Target, a small secreted protein from Pezizomycotina (the sequence may be only one domain of it): MHFMKITAFLFLTSAAGVLAAPTNAIIRRGAARTFAELSISSGTAGNAEAEAKAVFPTPSDLASVSSDDLDTLKTERETAEDAETDGFNPAIDDATDDATKTALQNGKIKNKVLKLTGEVLALKIAQAQGDENADKIAEEQEKLDTNIQLDKEAAGQESQTVDFDGN

Starting binder, a nanobody (VHH), numbered sequentially along the chain shown: QVQLVESGGGLVQAGGTLKLSCAASGSISSIYIMAWYRQAPGKQRELVASISSDGTTYYADSVKGRFTISKDNAENTLYLRMNSLKPEDTAVYYCKALRWDGSDINRYWGQGTQVTVSS

In silico complex, binder last:
């Protein structure tokens, strides 16, 4: 019998909370997530848009995003980019069977949705803070929309992530 | 280069059945997903169904249980069997193929076939 110890942990955490403090953007200062923490590529294709938005939620006030939080977002987007070039692409090239290659390609498409969601958000934040980004935003949004559609076409298929240590 | 040619559209009464075909030719050995889309007048093109090379299928909620996607690999032909057709199924139906190109994906579209469902 596979025993779950969840009750023991929950039992030890029976702290009473009243109404929560203000609900704000919850980006931890100075702590970029690893690719393993960011990745939406494992599991099933078809829901990458919603999954990416959960990883990179849109703040209620873009102009108020701190420079530290914007830098963290950019770093996390770069981690996803590096996972494409150094993780997914070599893994796809090395795959010897069609099922593995397809699952990795599905994972790469989900990772592109993640990366482009972060990219478009970073550009929108910078624009709200004074940058002229409208043409770049439109360009990256078109790429994002394309990959969202590719993910939907693969809905229900297996999707694989890669082991990537994005230093 | 992939060429896709749809056929089998036409006029049908509500409740009726149609079977669409899409013949694929050219560089087809690395096609890994084929799909049917449709576009009703004044609407965006929408995904109807897809099939992967391993046989995994997807159906939009609006057609699930009524439409069946299948592929004949020997004839390189994609099918859409449409049962219990409704007037809202009236659209141009397009075949789409996704083909590997190294680590990139090429996308190919057919010219479309008209389906009209009369009440």

Every structure and every outcome below was computed; no laboratory affinity measurement supports any of them, so read each as a prediction.

### Variant 1: L98Y

The mutation replaced Leu98, in the binder's CDR3, with Tyr. In the starting design, which was the first running best, Leu98 rested against Leu150 and Glu153 of the target.

This variant was expected to reduce affinity strongly, and the starting design remained the running best. No reliable placement was predicted for Tyr98, so its contacts could not be read. Tyr is larger and more polar than Leu, which may have suited the nonpolar surface of target Leu150 poorly.

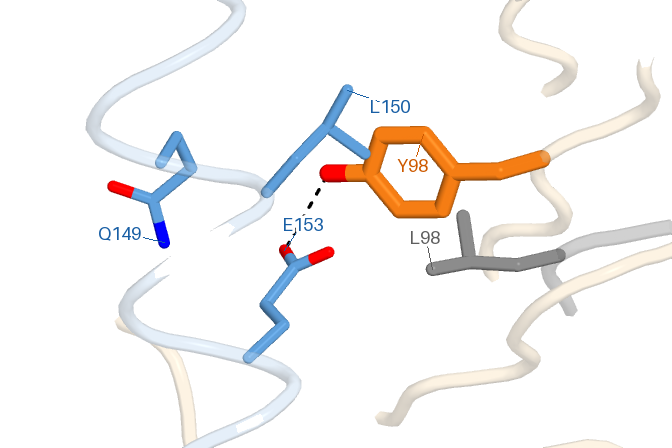
Close-up of L98Y, with target residues Gln149, Leu150 and Glu153; the old side chain is gray, the new one orange and the target blue. Here and below, any dashes link polar atoms that lie close in one sampled model; the discussion ignores those that don't recur across predictions.

### Variant 2: D54S and D104E

Two mutations were made together. Asp54, in CDR2, had no lasting contact with the target. Asp104, in CDR3, made only slight contact with target Gln105 and Lys108. D54S removed a negative charge, while D104E kept the charge on a longer side chain.

By the score, the pair was level with the running best, which stayed unchanged. Ser54 still found no stable partner. Glu104 formed a salt bridge with target Lys108 but also came near target Glu84, which carries the same charge. Attraction and repulsion may have roughly cancelled, though the pair could not separate the effects of the two mutations.

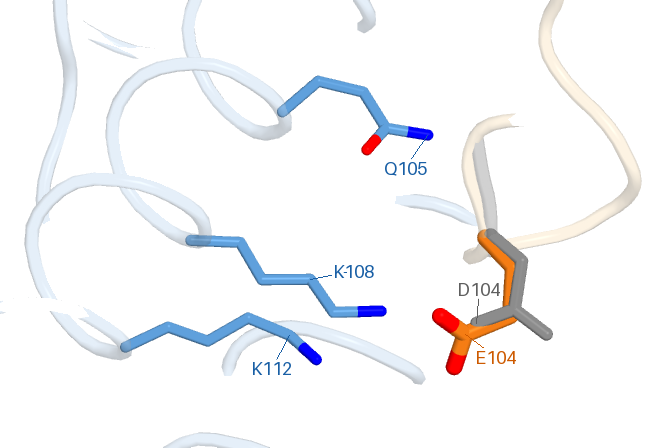
Close-up of D104E, with target residues Gln105, Lys108 and Lys112.

### Variant 3: S52T and W100E

S52T added a methyl group in CDR2, where Ser52 lay against target Gln157. W100E, in CDR3, exchanged a large aromatic side chain for a negatively charged one. Trp100 had covered target Asp98, Lys101, Thr102 and Gln105.

The variant was far inferior by the score, and neither mutation was kept. The model gave no dependable position for either new residue. Glu100 would have brought negative charge near target Asp98, a possible cost, although nearby Lys101 could have offset it. Which mutation did the harm was not resolved.

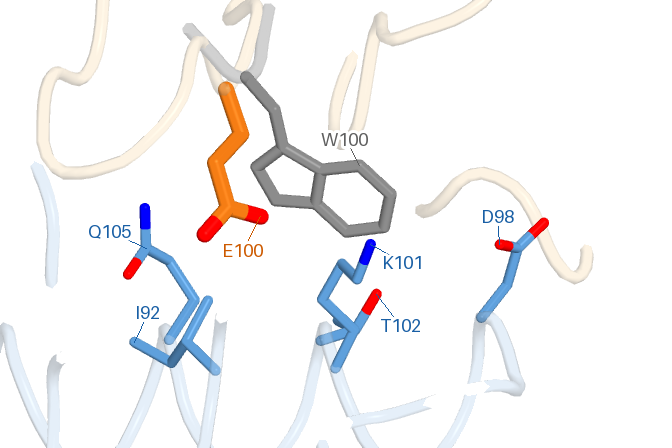
Close-up of W100E, laid onto the earlier design's pose, with target residues Ile92, Asp98, Lys101, Thr102 and Gln105.

### Variant 4: Y32T and D104N

Tyr32, in CDR1, touched target Thr102, Gln105 and Ile109 only lightly. Asp104 had similarly light contact with Gln105 and Lys108. Y32T replaced an aromatic ring with a small polar side chain, and D104N removed a negative charge while nearly preserving size.

Together they were expected to reduce affinity strongly, so the running best was retained. Neither new residue could be placed with confidence. Losing the negative charge opposite target Lys108 may have contributed, but so may losing the ring of Tyr32.

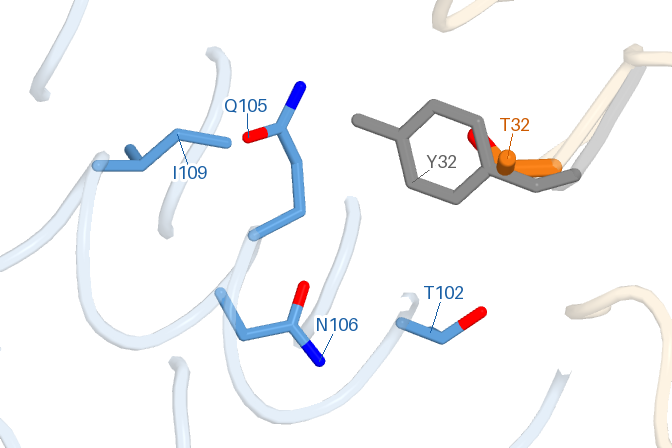
Close-up of Y32T, laid onto the earlier design's pose, with target residues Thr102, Gln105, Asn106 and Ile109.

### Variant 5: D104E

Here D104E was tested alone. As before, the Asp104 it replaced made only slight contact with target Gln105 and Lys108.

Little change in affinity was expected, and the running best kept Asp104. Glu104 again formed a salt bridge with Lys108. Both side chains are acidic, which may explain why they scored alike: the charge facing the lysine was the same, and the extra length brought no clear gain.

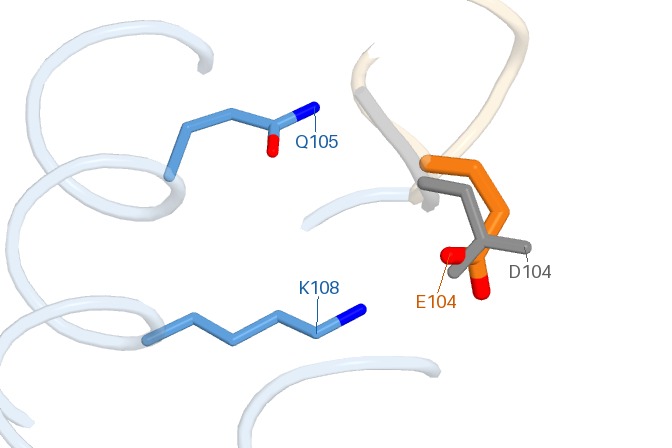
Close-up of D104E, with target residues Gln105 and Lys108.

### Variant 6: S52N and S103W

S52N put a larger polar side chain in CDR2, where Ser52 lay against target Gln157. S103W put a very large aromatic one in CDR3, where Ser103 sat against target Asn89 and its backbone hydrogen-bonded to Gln105 and Lys108.

The variant was inferior by the score, and both serines stayed in the running best. No trustworthy arrangement emerged for Asn52 or Trp103. Trp is much bulkier than Ser and may not have fitted so close to the target, but the effect of S52N was not isolated.

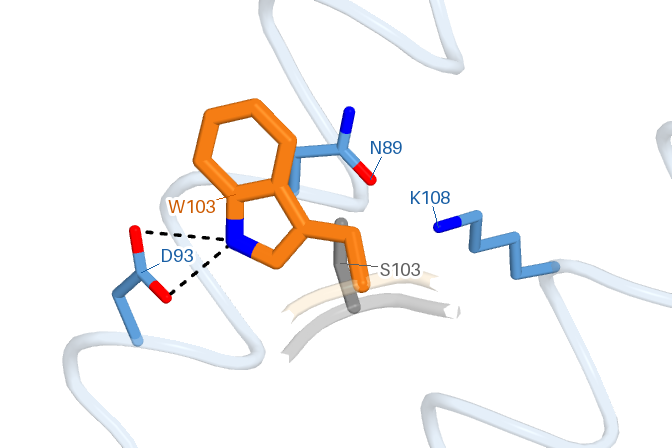
Close-up of S103W, with target residues Asn89, Asp93 and Lys108.

### Variant 7: R107K

Arg107, near the end of CDR3, lay against target Leu150. The mutation R107K exchanged one positively charged side chain for another.

The score put this variant about level with the running best, which kept Arg107. Lys107 covered Leu150 much as Arg107 had. The two residues share a charge and a long, partly nonpolar chain, which probably explains the similar result.

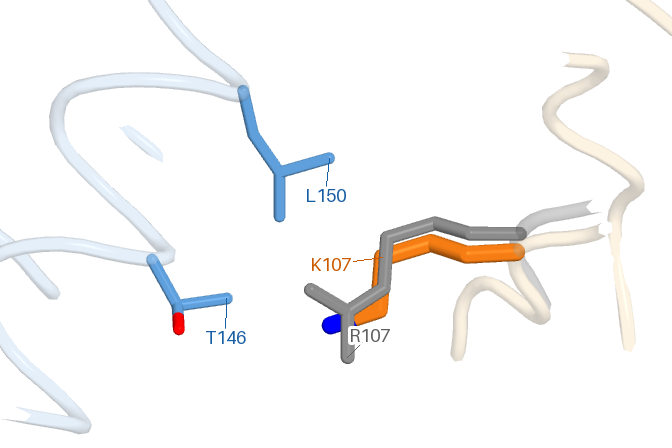
Close-up of R107K, with target residues Thr146 and Leu150.

### Variant 8: Y58N and W100M

Y58N replaced an aromatic side chain in CDR2 with a smaller polar one; Tyr58 had rested against target Ala155. W100M replaced the broad ring system that covered target Asp98, Lys101, Thr102 and Gln105 with a slimmer, flexible, nonpolar chain.

This pair was expected to enhance affinity strongly. Both mutations were carried forward, making this the new running best. Asn58 still touched Ala155, and Met100 kept Lys101, Thr102 and Gln105 but not Asp98. Tyr32 of the binder now sat firmly against Thr102. Smaller side chains may have let the loops settle better, but the pair did not show which mutation mattered more.

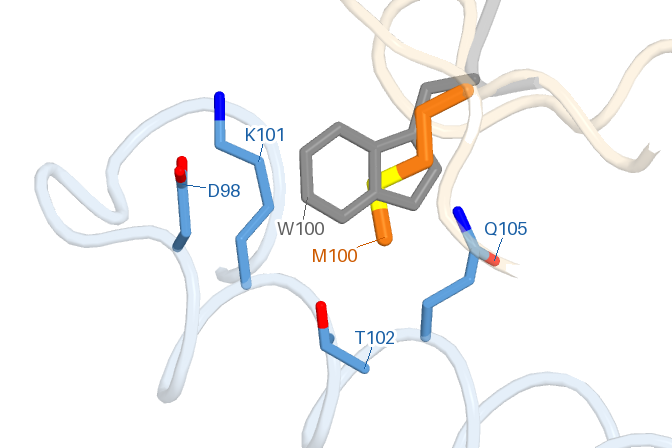
Close-up of W100M, with target residues Asp98, Lys101, Thr102 and Gln105.

### Variant 9: S50R and D104V

Ser50, in CDR2, lay against target Glu153, and its side chain hydrogen-bonded to that residue's backbone. S50R replaced it with a long, positively charged residue. D104V replaced the acid that lightly touched Gln105 and Lys108 with a nonpolar residue.

The variant was far inferior by the score, and the running best did not change. Neither Arg50 nor Val104 had a dependable predicted position. An arginine might seem attractive beside Glu153, but it is far larger than the serine it replaced, and its size may have been the problem. Loss of the acid at 104 could also have contributed.

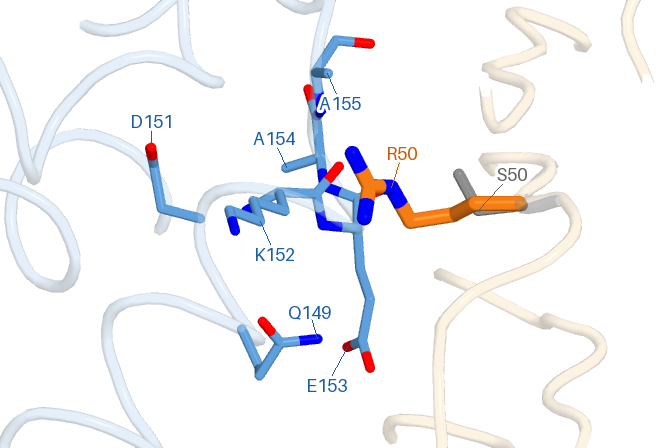
Close-up of S50R, laid onto the earlier design's pose, with target residues Gln149, Asp151, Lys152, Glu153, Ala154 and Ala155.

### Variant 10: I33S and S50Y

Ile33, in CDR1, rested against target Glu153 and Ala154, beside the contact made by Ser50. I33S made that position small and polar, while S50Y made its neighbor large and aromatic.

Affinity was expected to fall sharply, and neither mutation was adopted. The predicted placement of both residues was unreliable. As with Arg50, a bulky side chain in place of Ser50 may have been too large for the space, but I33S had also removed nonpolar surface.

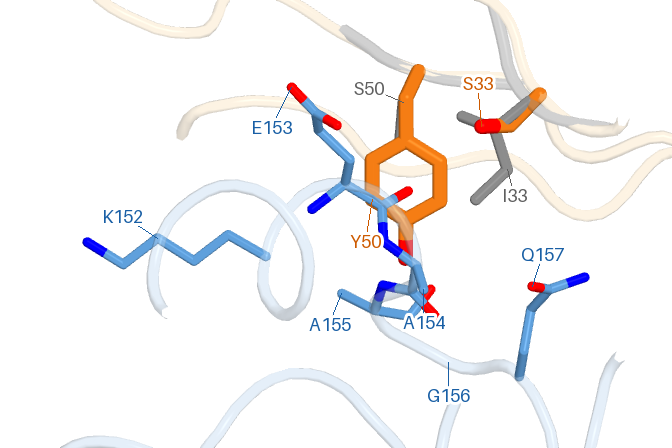
Close-up of I33S and S50Y, laid onto the earlier design's pose, with target residues Lys152, Glu153, Ala154, Ala155, Gly156 and Gln157.

### Variant 11: S52G

Ser52 hydrogen-bonded to target Gln157 and lay against it. S52G removed the side chain altogether.

By the score, this variant was superior, and S52G joined Y58N and W100M in the running best. Gly52 kept only a slight contact with Gln157, and the hydrogen bond was gone. The contacts therefore do not explain the gain. The lesson is that a visible hydrogen bond is not always worth what it seems.

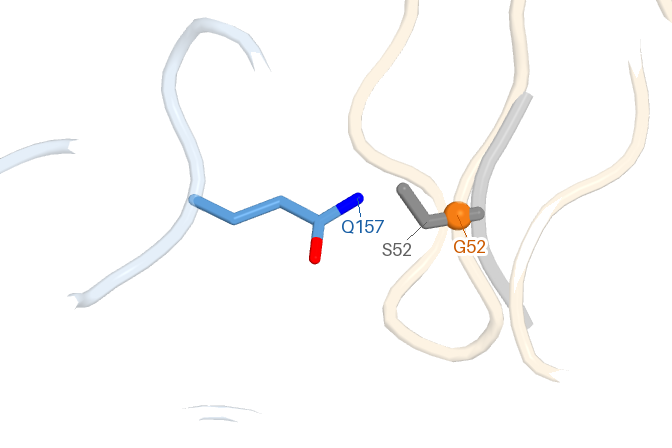
Close-up of S52G, with target residue Gln157.

### Variant 12: I105L

Ile105, in CDR3, sat against target Gln105 and Ile109. I105L kept the side chain nonpolar and changed only its shape.

Affinity was expected to stay about the same, and Ile105 remained in the running best. Leu105 turned to target Leu150 instead. Tyr32 gained contacts with Gln105 and Asn106, including a hydrogen bond to Asn106. Against that, Tyr37 lost Gln149, Met100 lost Thr102, and Asp104 lost its salt bridge with Lys108. These gains and losses may have balanced.

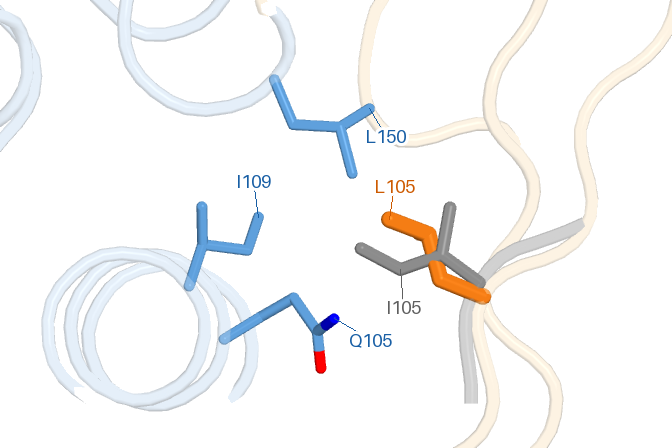
Close-up of I105L, with target residues Gln105, Ile109 and Leu150.

### Variant 13: S103T and R107G

Ser103 lay against target Asn89 and Ile92, with backbone hydrogen bonds to Asp93, Gln105 and Lys108. S103T added a methyl group. R107G removed the side chain that covered target Leu150.

The two versions were nearly equal by the score, and the running best was left as it was. Thr103 kept its neighbors and its backbone hydrogen bonds to Gln105 and Lys108, but not the one to Asp93. Gly107 had no stable contact. Elsewhere, Leu98 gained Glu153 and Met100 gained Gln105, while Tyr37 lost Gln149. Thr is only slightly larger than Ser, which may be why the site accommodated it.

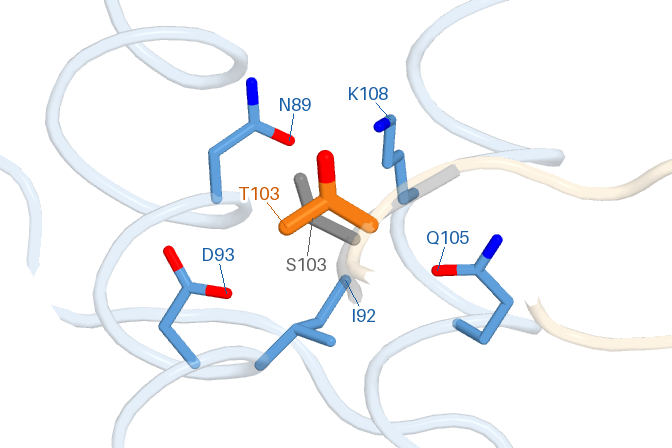
Close-up of S103T, with target residues Asn89, Ile92, Asp93, Gln105 and Lys108.

### Variant 14: I105R

This mutation returned to Ile105 and its contacts with target Gln105 and Ile109. I105R introduced a long, positively charged side chain.

The variant was expected to reduce affinity strongly, and Ile105 was retained. Arg105 still reached Ile109 and also touched Leu150, while the backbone of Asp104 gained a hydrogen bond to Gln105. Contact alone was evidently not enough. Placing a charge against nonpolar Ile109 and Leu150 was probably costly, whereas the nonpolar Leu105 had been tolerated.

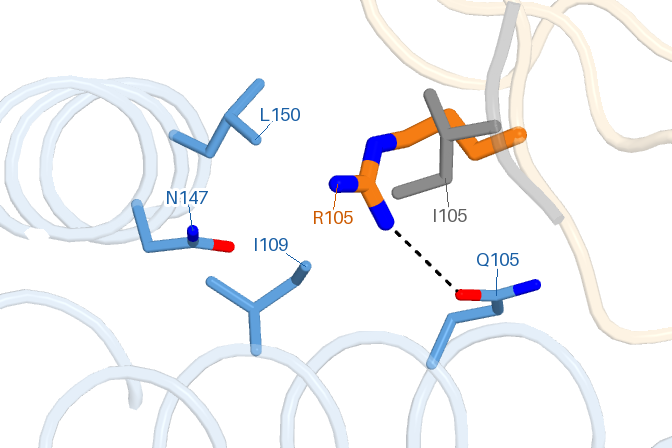
Close-up of I105R, with target residues Gln105, Ile109, Asn147 and Leu150.

### Variant 15: M100Y

Met100 rested against target Lys101 and Thr102. M100Y put an aromatic, more polar side chain in its place.

By the score, this variant was far inferior, and Met100 stayed. Yet Tyr100 touched Lys101 and Gln105 and hydrogen-bonded to Thr102, including its backbone, while Leu47 gained contact with Lys152. The contacts look richer and do not explain the loss. Tyr is bulkier and more rigid than Met, which may have mattered.

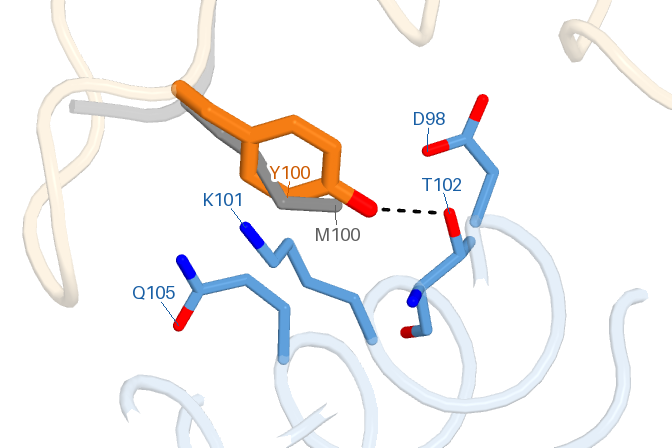
Close-up of M100Y, with target residues Asp98, Lys101, Thr102 and Gln105.

### Variant 16: I33M and S50H

I33M exchanged one nonpolar side chain for a longer, more flexible one where Ile33 met target Glu153 and Ala154. S50H replaced the small Ser50, whose side chain hydrogen-bonded to the backbone of Glu153, with a larger ring.

A large drop in affinity was expected, so both original residues were kept. Neither Met33 nor His50 was positioned with confidence. His50 was again much larger than Ser, consistent with a size limit at this position, though I33M may have shared the blame.

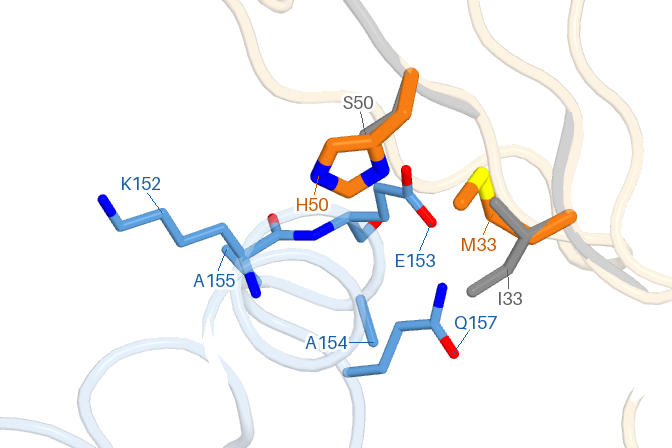
Close-up of I33M and S50H, laid onto the earlier design's pose, with target residues Lys152, Glu153, Ala154, Ala155 and Gln157.

### Variant 17: I33S and R107Q

I33S again replaced the nonpolar residue resting against target Glu153 and Ala154. R107Q removed the positive charge from the side chain lying against Leu150.

Little change in affinity was expected, and the running best kept Ile33 and Arg107. Ser33 made only slight contact with Glu153, and Gln107 only slight contact with Thr146 and Leu150. Ala35 gained contact with Glu153, Asn58 hydrogen-bonded to the backbone of Lys152, and Met100 reached Gln105. These new contacts may have made up for what was lost.

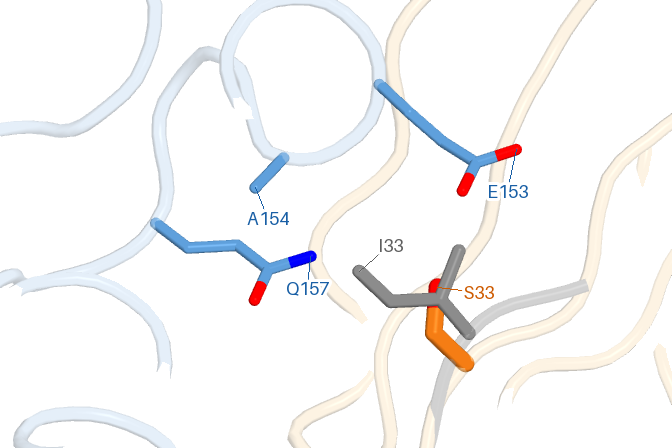
Close-up of I33S, with target residues Glu153, Ala154 and Gln157.

### The final design

The best design overall was the running best set by S52G. It carried Y58N, W100M and S52G, and was expected to bind far more strongly than the starting design.

Final binder: QVQLVESGGGLVQAGGTLKLSCAASGSISSIYIMAWYRQAPGKQRELVASIGSDGTTNYADSVKGRFTISKDNAENTLYLRMNSLKPEDTAVYYCKALRMDGSDINRYWGQGTQVTVSS

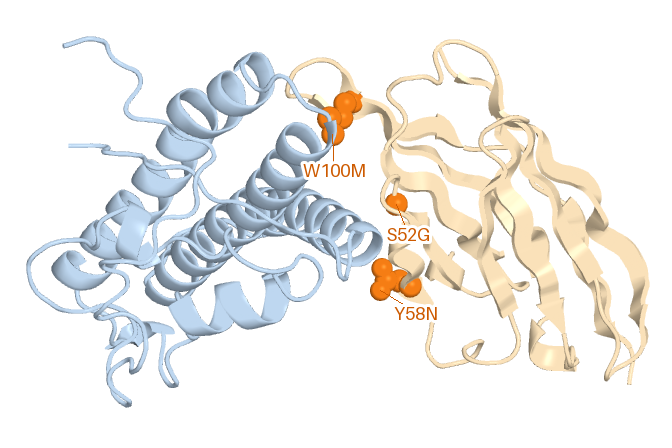
The whole final complex, with the target pale blue, the binder pale orange and the side chains that differ from the start shown as orange spheres.

### What this target wants from a binder

In CDR3, the predictions favored a nonpolar residue at 98, facing target Leu150: Leu was kept, and Tyr was strongly disfavored. At 105, Ile and Leu were about equal beside Ile109 and Leu150, while positively charged Arg was to be avoided. At 100, beside Lys101 and Thr102, flexible Met was clearly preferred to Tyr. Its advantage over Trp was seen only together with Y58N, and Glu failed only alongside S52T.

Position 104 suited an acid facing target Lys108, and Asp and Glu scored alike. Asn and Val appeared only in pairs that did poorly, so their own effects remain uncertain. Ser103 and its backbone hydrogen bonds favored a small residue. Thr was tolerated alongside R107G, whereas Trp appeared in an inferior pair. Position 107 was forgiving: Lys matched Arg alone, and Gly and Gln were tolerated in pairs.

In CDR2, position 50 favored small Ser, which hydrogen-bonded to the backbone of Glu153. Arg, Tyr and His all accompanied large predicted losses, though never as single mutations. Gly was preferred to Ser at 52, despite the lost hydrogen bond to Gln157. Asn at 58 belonged to a successful pair, but its own contribution is unknown.

In CDR1, Ile33 could become Ser without a clear penalty when paired with R107Q. This makes S50Y the likelier culprit in the earlier pair with I33S, although the backgrounds differed at position 52. Tyr32 is worth keeping provisionally, since its only replacement was tested together with D104N.

Tyr37, Leu47, Thr56 and Lys96 also met the target, with Lys96 forming a salt bridge with Glu153, but none was varied, so their importance remains untested. Overall, the predictions favored nonpolar CDR3 contacts, an acid opposite Lys108 and a small residue at 50, and they warned against judging a mutation by its contacts alone.